The target is a DUF302 domain-containing protein from Hyphomicrobiales.

Target sequence: MKRFLQSATILASAWFGLVSAAAQADVTTYTVSAEFTDVMGDLEDGVVNRGYVVDYRGRIGEMLKRTSEDVGGAKPLYRNAEFIQFCSAVISRRAMEADIGNIAYCPYILFGYETEEKPGEVTIGFRRLPDGMGRDDVNDLLDEIAKDAAGK

Starting minibinder: DDELEDDIFRYLRRKYPGARSLLNFYYRLRRDPEMYDDNPDYIYRHYRRRFGVDEDDFYSGYDYYRNQ

In silico complex, binder last:
Amino acid sequence: MKRFLQSATILASAWFGLVSAAAQADVTTYTVSAEFTDVMGDLEDGVVNRGYVVDYRGRIGEMLKRTSEDVGGAKPLYRNAEFIQFCSAVISRRAMEADIGNIAYCPYILFGYETEEKPGEVTIGFRRLPDGMGRDDVNDLLDEIAKDAAGK
Amino acid sequence: DDELEDDIFRYLRRKYPGARSLLNFYYRLRRDPEMYDDNPDYIYRHYRRRFGVDEDDFYSGYDYYRNQ
């Protein structure tokens, strides 16, 4: 009786650890010491030099500053925050051929932000697509672009 | 190693020292030309806007690497 209870307790503890580790894979980020506009330009270079088109550039930090002023002076969340969107006819088609539901992950997004607490420290990254089902090449592309911009 | 290629890279690096990614574009164009549209104008405009790359300099490199 006592030996079975101890074995069950050990197994349950191991399973909690595995679940916690998996939850940390949703976003990939890199931190770089550089000017915000230069780092965002390096992200755009990575998209453009691969023959992809930046479809949209979101200036979310500017939008948040304007709305903060409208609602009575809340502190800015970011010193700078932007994202770029792109889709690749080649990579997106491959992903959709592997799983028709992969349209849900277009467009792909690379972001960057800088806080007032850490000026000159830029965080860039992307939200990872779920592994497998034709999405791994997309995650590899996004990570390659982010690493290039981070000097990694 | 092609002497003309070395001359193009030395010229571009000297004139546009911040535009390392332009050299990466030319290497990708040579390696995987099918990944690029026939009209690279939007790529030229990107490098002109960001680094001041002039039209003759961009298209000299483009024409060289596209035809390899």
């Amino acid at each position: 009786m006592k030996r079975f209870l101890q074995s069950a307790t050990i197994l349950a503890s191991a399973w909690f650890g595995l679940v916690s580790a998996a939850a940390q894979a949703d976003v990939t980020t890199y931190t770089v010491s550089a000017e915000f506009t230069d780092v965002m330009g390096d992200l755009e270079d990575g998209v453009v030099n691969r023959g992809y088109v930046v479809d949209y550039r979101g200036r979310i930090g500017e939008m948040l500053k304007r709305t903060s002023e409208d609602v009575g002076g809340a502190k800015p969340l970011y010193r700078n925050a932007e994202f770029i969107q792109f889709c690749s006819a080649v990579i997106s088609r491959r992903a959709m051929e592997a799983d028709i539901g992969n349209i849900a992950y277009c467009p792909y997004i690379l972001f960057g932000y800088e806080t007032e607490e850490k000026p000159g420290e830029v965080t860039i990254g992307f939200r990872r697509l779920p592994d497998g089902m034709g999405r791994d090449d997309v995650n590899d592309l996004l990570d390659e672009i982010a690493k290039d911009a981070a000097g990694k | 190693d092609d002497e003309l290629e070395d001359d193009i890279f030395r010229y571009l690096r000297r004139k546009y020292p911040g535009a390392r990614s332009l050299l990466n574009f030319y290497y990708r164009l040579r390696r995987d030309p099918e990944m690029y549209d026939d009209n690279p104008d939007y790529i030229y405009r990107h490098y002109r806007r960001r680094f001041g790359v002039d039209e003759d300099d961009f298209y000299s490199g483009y024409d060289y690497y596209r035809n390899q």

All structures and effects on binding here are a prediction model's estimates, not measurements.

The first mutant combines Tyr36Glu and Phe51Tyr. Tyr36, in a binder loop, lies against the target's Asn49, Arg50 and Gly51 and hydrogen-bonds to the Asn49 backbone. Phe51, in the binder's third helix, grazes target Asp45. The pair is predicted to be very harmful, so the starting design remains the reference, the best design so far. Tyr51 gains a hydrogen bond to Asp45, but Glu36 finds no steady partner. Losing the loop's aromatic ring probably costs more than the new bond returns.

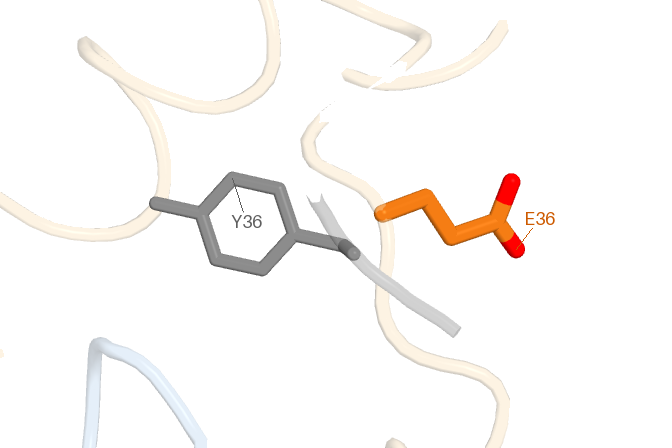
Tyr36Glu, with the old side chain in gray and the new in orange; target residues, blue in these close-ups, are too distant to appear here. Dashes in these pictures mark polar contacts in a single prediction; the discussion ignores those that don't recur across predictions.

Tyr36His comes with Tyr47Ile, which replaces a third-helix ring that brushes the target's Asp45 and Asn49. Together they are predicted to be very harmful, and the model cannot place the binder with confidence. Histidine may be too small to cover the patch under Tyr36, though either replacement could be responsible.

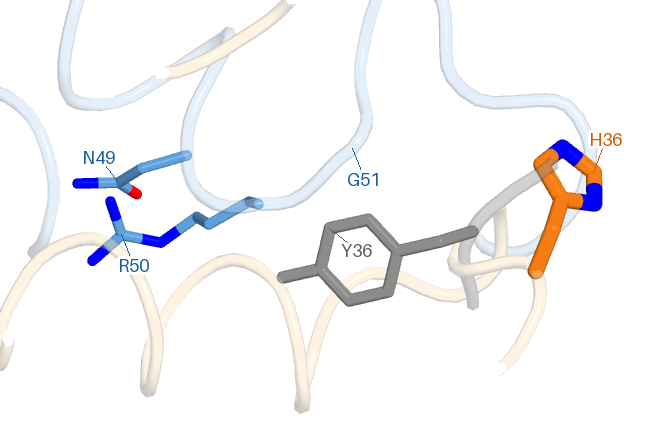
Tyr36His beside target residues Asn49, Arg50 and Gly51.

Next come Phe25Leu and Arg50Tyr. Phe25, in the binder's second helix, rests on target Asn49. The binder's Arg50, in the third helix, forms salt bridges with the target's Asp42 and Asp45 and hydrogen-bonds to the backbone of Asp38 and Gly41. The prediction is that this mutant does great harm, with no reliable binding arrangement left. Arginine's long, positive side chain suits this acidic stretch, and a neutral tyrosine cannot form those salt bridges.

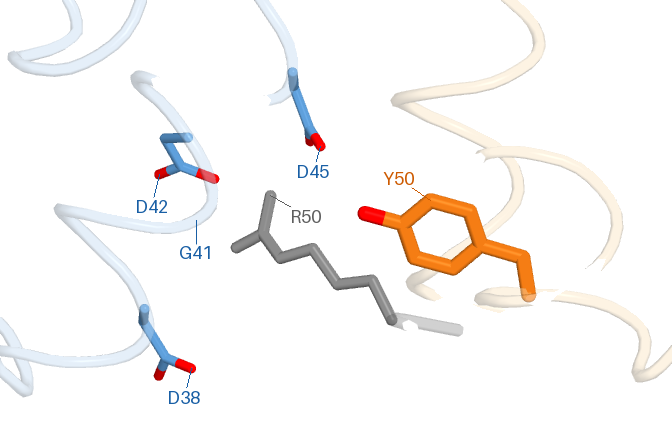
Arg50Tyr with the target's Asp38, Gly41, Asp42 and Asp45.

His46Tyr and Arg50Leu alter neighboring turns of the binder's third helix. Close to the arginine's salt bridges, His46 packs against target Glu44 and Val48 and hydrogen-bonds to Asp45. These replacements are predicted to be severely harmful, and the binder's position becomes uncertain. Leucine offers the aspartates neither charge nor hydrogen bonds, and tyrosine may fit poorly in the histidine's place.

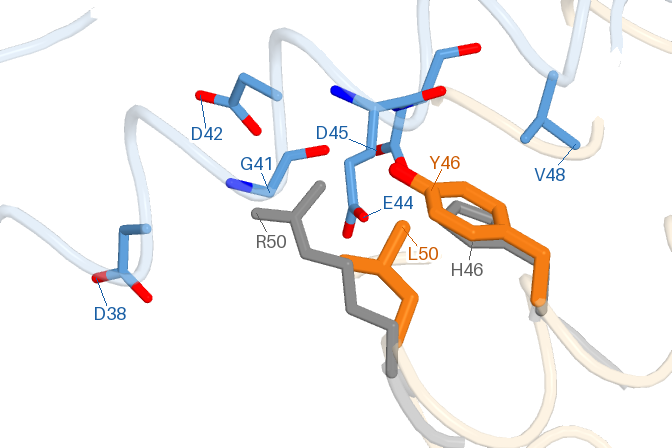
Arg50Leu and His46Tyr near target Asp38, Gly41, Asp42, Glu44, Asp45 and Val48.

In the second helix, Asn24Phe replaces a residue that just reaches target Asn49, while Arg28Lys replaces one that leans on the target's Asn49 and Arg50 despite sharing the latter's charge. This combination is predicted to be harmful. Phe24 still only skims Asn49, and Lys28 keeps both the packing and the like-charge pairing, so the contacts do not explain the decline.

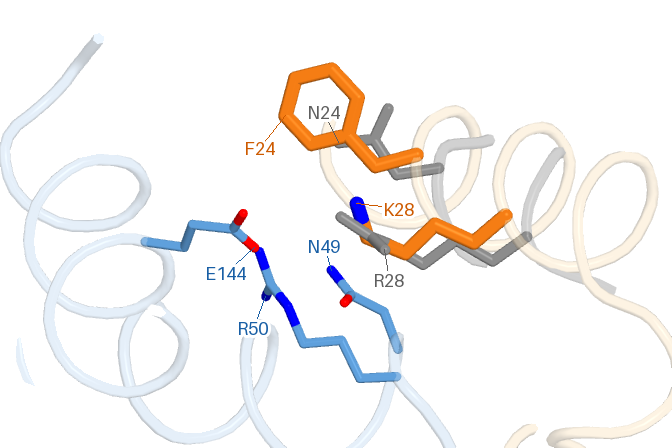
Arg28Lys and Asn24Phe with the target's Asn49, Arg50 and Glu144.

Phe25Ala removes the ring that rests on target Asn49, and Arg50Tyr again removes the binder's salt bridges to Asp42 and Asp45. Predicted to be very harmful, this mutant has no dependable placement on the target. The lost charge is a plausible cause, but the lost ring could matter too.

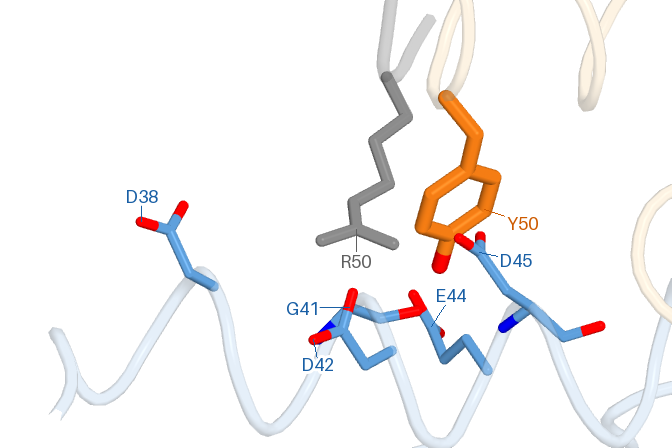
Arg50Tyr among target residues Asp38, Gly41, Asp42, Glu44 and Asp45.

Tyr36Asp changes the loop residue covering target Asn49 through Gly51, and Tyr42Met changes a third-helix residue that packs against target Val53. The pair is predicted to be harmful. Asp36 makes no lasting contact, and Met42 settles against Gly51 instead of Val53. Although the binder's Ser21 and Tyr47 gain hydrogen bonds to Asn49, these apparently cannot make up for the missing rings.

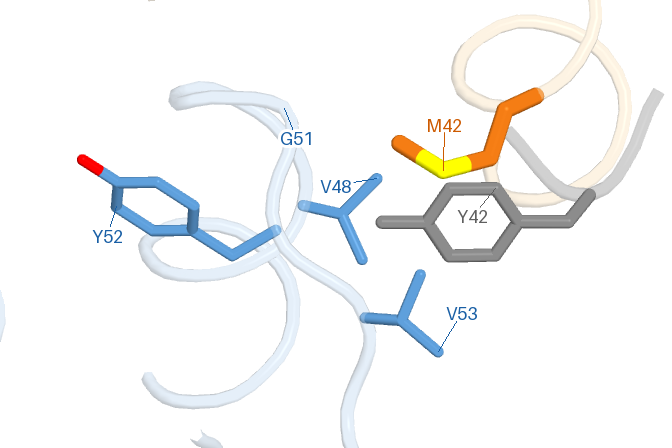
Tyr42Met beside the target's Val48, Gly51, Tyr52 and Val53.

Asn39Ile replaces a binder loop residue that has no steady contact with the target. It is predicted to be helpful, and this mutant becomes the reference. Ile39 only lightly touches the target's Arg50 and Gly51, but contacts change around it. The binder's Arg20 now hydrogen-bonds to the Asp148 backbone, and Ser21 and Arg28 gain hydrogen bonds to Asn49, while Tyr36 loses its own. A branched, nonpolar side chain may help by settling the loop and adjusting how the whole binder sits.

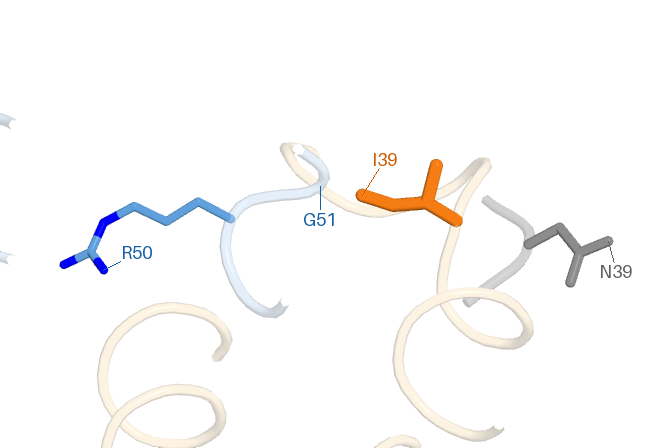
Asn39Ile near target Arg50 and Gly51.

On this new reference, Arg20Glu replaces the second-helix residue bonded to the backbone of target Asp148, and Arg50Tyr replaces the binder's partner for Asp42 and Asp45. The two are predicted to be highly harmful, leaving no trustworthy model of the complex. Both strip positive charge from a binder facing an acidic surface, which probably works against it.

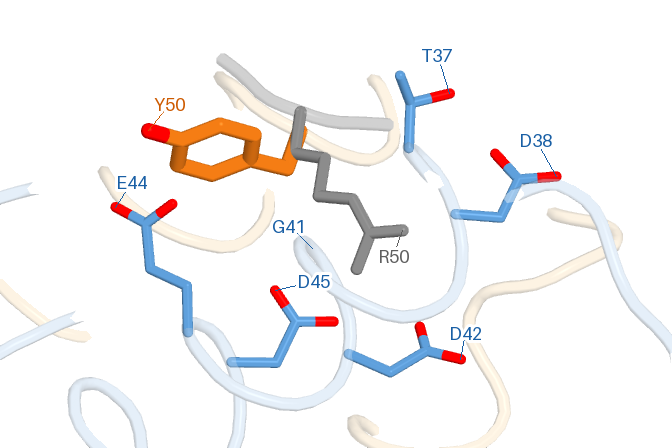
Arg50Tyr with target Thr37, Asp38, Gly41, Asp42, Glu44 and Asp45.

His46Lys is tested alone. In the reference, this third-helix histidine fits against the target's Glu44, Asp45 and Val48 and hydrogen-bonds to Asp45. The replacement is predicted to be very harmful. Lys46 forms salt bridges with Asp38 and Asp42, but the binder shifts, and its Arg20 and Arg28 lose their hydrogen bonds to the target. The compact ring seems to hold an alignment that a flexible, charged chain does not, so new salt bridges need not mean a better design.

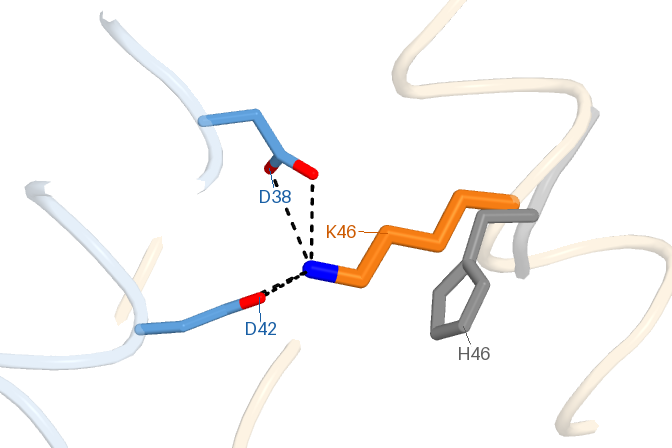
His46Lys with target residues Asp38 and Asp42.

Arg50Met and Phe51Leu change adjacent third-helix residues, the first salt-bridged to target Asp42 and Asp45 and the second just grazing Asp45. This mutant is predicted to be strongly harmful, with no well-defined docking position. Methionine has much of arginine's reach but lacks its charge and hydrogen-bond donors, suggesting that length alone is not enough.

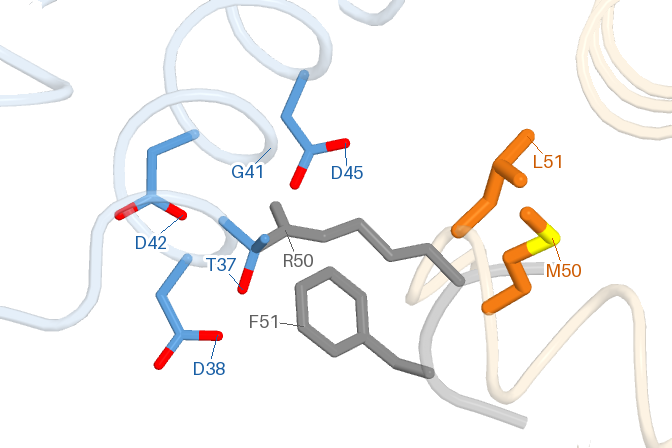
Arg50Met and Phe51Leu near the target's Thr37, Asp38, Gly41, Asp42 and Asp45.

Tyr47Met replaces a third-helix tyrosine that, in the current reference, packs against target Asp45 and Asn49 and hydrogen-bonds to Asn49. On its own it is predicted to be very harmful, and the model no longer settles on a convincing complex. Methionine has neither the flat ring nor the hydroxyl, a combination that seems well suited to these polar side chains.

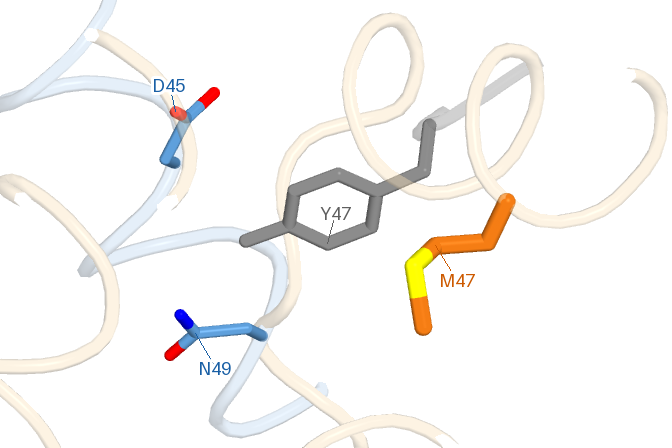
Tyr47Met beside target Asp45 and Asn49.

With Tyr42Leu, the residue in question is a third-helix tyrosine that now lies against the target's Val48, Gly51 and Tyr52 and hydrogen-bonds to the Tyr52 backbone. Great harm is predicted, and the binder cannot be confidently positioned. Leucine is nonpolar enough for Val48, but it is shorter and has nothing to offer the exposed backbone.

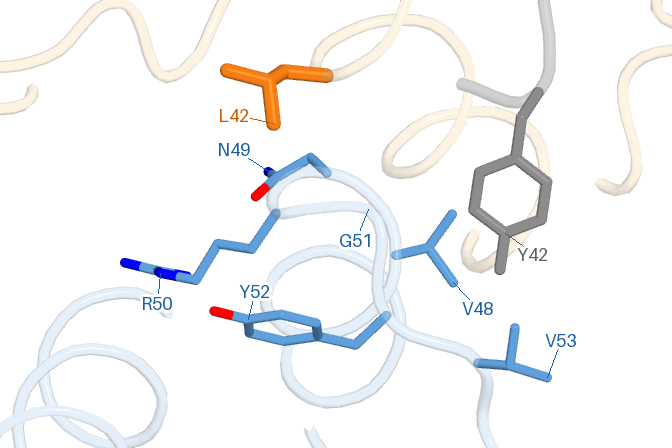
Tyr42Leu with the target stretch from Val48 to Val53.

Tyr42Arg puts a long, charged side chain at the same position, in place of the ring bonded to the backbone of target Tyr52. It is predicted to be harmful, though less so than leucine. Arg42 hydrogen-bonds to the Gly51 backbone and packs against Val53. Reaching the target's backbone may preserve part of tyrosine's role, while the ring's fit against Val48 is lost.

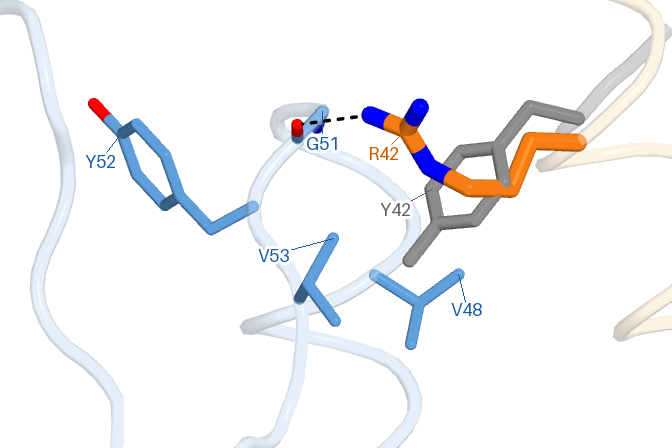
Tyr42Arg near the target's Val48, Gly51, Tyr52 and Val53.

Arg20Lys and Ser21Gly sit side by side in the second helix. Arg20 hydrogen-bonds to the backbone of target Asp148, while Ser21 bonds to Asp45 through its side chain and to Asn49 through its backbone. The pair is predicted to be helpful and joins Ile39 in the reference. Lys20 has no steady contact, and Gly21 keeps only the backbone bond. Elsewhere, the binder's Tyr36 regains its bond to the Asn49 backbone as Arg28 trades hydrogen bonds for packing. Glycine may let the helix sit more comfortably, but the contacts give no clear explanation, and neither replacement can be credited alone.

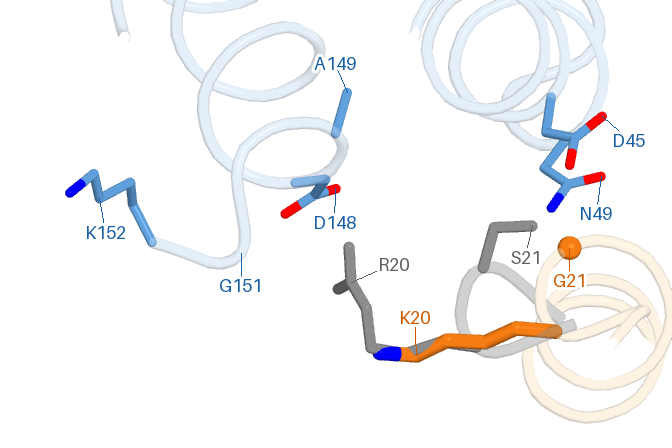
Ser21Gly and Arg20Lys with target Asp45, Asn49, Asp148, Ala149, Gly151 and Lys152.

Asn24Asp, in the second helix, and Met35Lys, in the loop, replace residues that lightly touch the target's Asn49 and Arg50, respectively. This mutant is predicted to be helpful, and both replacements carry forward. Asp24 hydrogen-bonds to Asn49, and Lys35 to the backbone of target Arg50. Each turns a glancing contact into a specific one, which probably accounts for their joint gain.

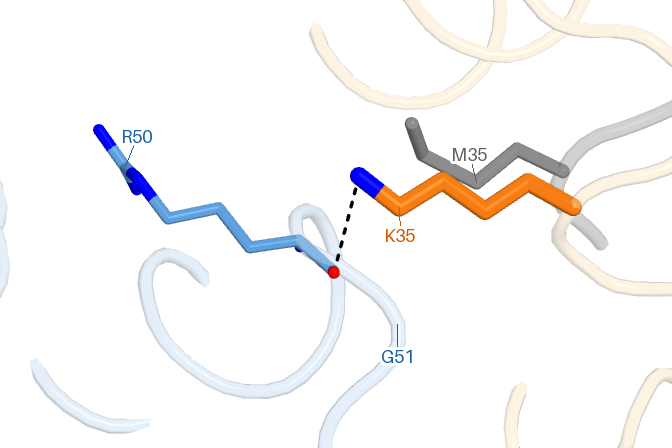
Met35Lys beside the target's Arg50 and Gly51.

Arg49His changes a third-helix residue of the binder that only brushes target Glu44. The replacement is predicted to be very harmful. His49 has no steady contact and the binder shifts, with its Tyr36 no longer packing against Asn49 nor its Arg50 against Asp45. The arginine's charge may help orient the binder over the acidic helix, something its slight direct contact would not reveal.

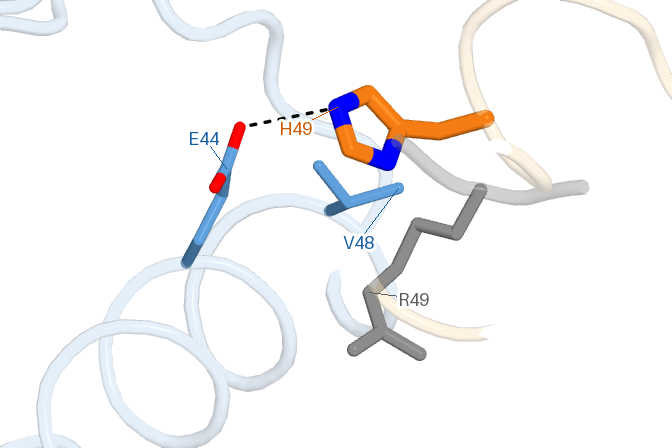
Arg49His near target Glu44 and Val48.

Phe25Ser replaces the second-helix ring on target Asn49, and Ile39Leu replaces the loop residue that by now packs against target Gly51 and Val53. Together they are predicted to be severely harmful, and no credible placement emerges. Serine gives up most of the ring's surface, and leucine's different branching could also disturb the loop.

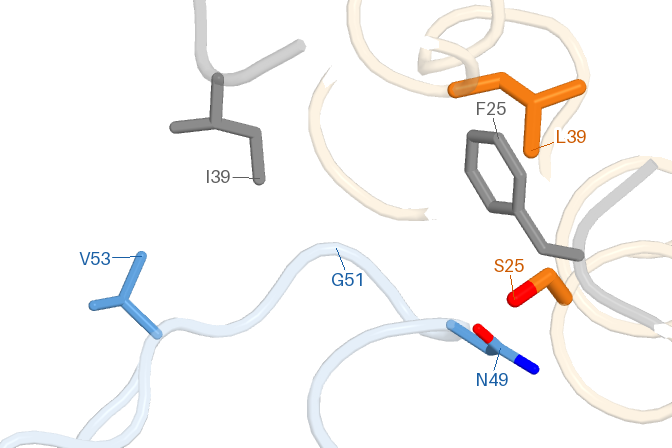
Phe25Ser and Ile39Leu with the target's Asn49, Gly51 and Val53.

Tyr27Asp, at a second-helix position without steady target contact, is paired with Tyr47Met, which removes the tyrosine packed against target Asp45 and bonded to Asn49. The result is predicted to be very harmful. Asp27 stays out of contact and Met47 only skims Asn49, although the binder's Phe51 now packs against Asp45. Losing Tyr47 is probably enough to explain this, since the same replacement fared badly alone.

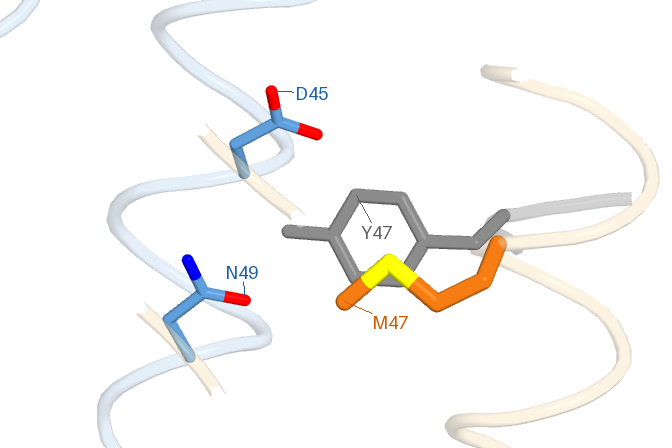
Tyr47Met next to target residues Asp45 and Asn49.

The best design overall carries Arg20Lys, Ser21Gly, Asn24Asp, Met35Lys and Asn39Ile. It is predicted to be a large improvement on the start, with a confidently modelled interface.

Final sequence: DDELEDDIFRYLRRKYPGAKGLLDFYYRLRRDPEKYDDIPDYIYRHYRRRFGVDEDDFYSGYDYYRNQ

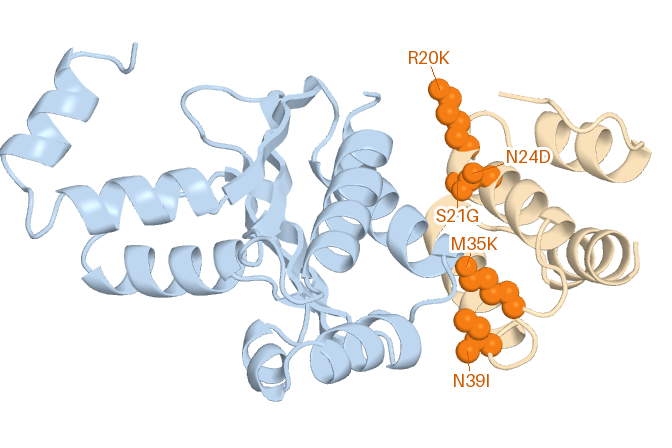
The final complex, with the target in pale blue, the binder in pale orange and the side chains that differ from the start as orange spheres.

The predictions favor a binder that meets the target's acidic helix with arginine at position 50, reaching Asp42, Asp45 and the nearby backbone. Every mutant lacking it fares very badly, although each also carries another replacement. Single replacements support keeping histidine at binder position 46, arginine at 49, and tyrosine at 42 and 47, where a ring can both pack and hydrogen-bond.

Around target Asn49, the favored binder has aromatic rings at 25 and 36 and packs Arg28 alongside. It also has glycine at 21, aspartate at 24 and lysine at 35, which hydrogen-bond to Asn49 or the neighboring backbone. The evidence for all of these comes from paired replacements. The less polar patch of target Val48, Gly51 and Val53 suits isoleucine at binder positions 39 and 43, together with Tyr42.

The predictions argue against removing positive charge opposite the acidic helix, swapping interface tyrosines for smaller or more flexible side chains, and adding salt bridges at the cost of the binder's alignment. The gains come at the edges of the interface, with its central side chains left in place.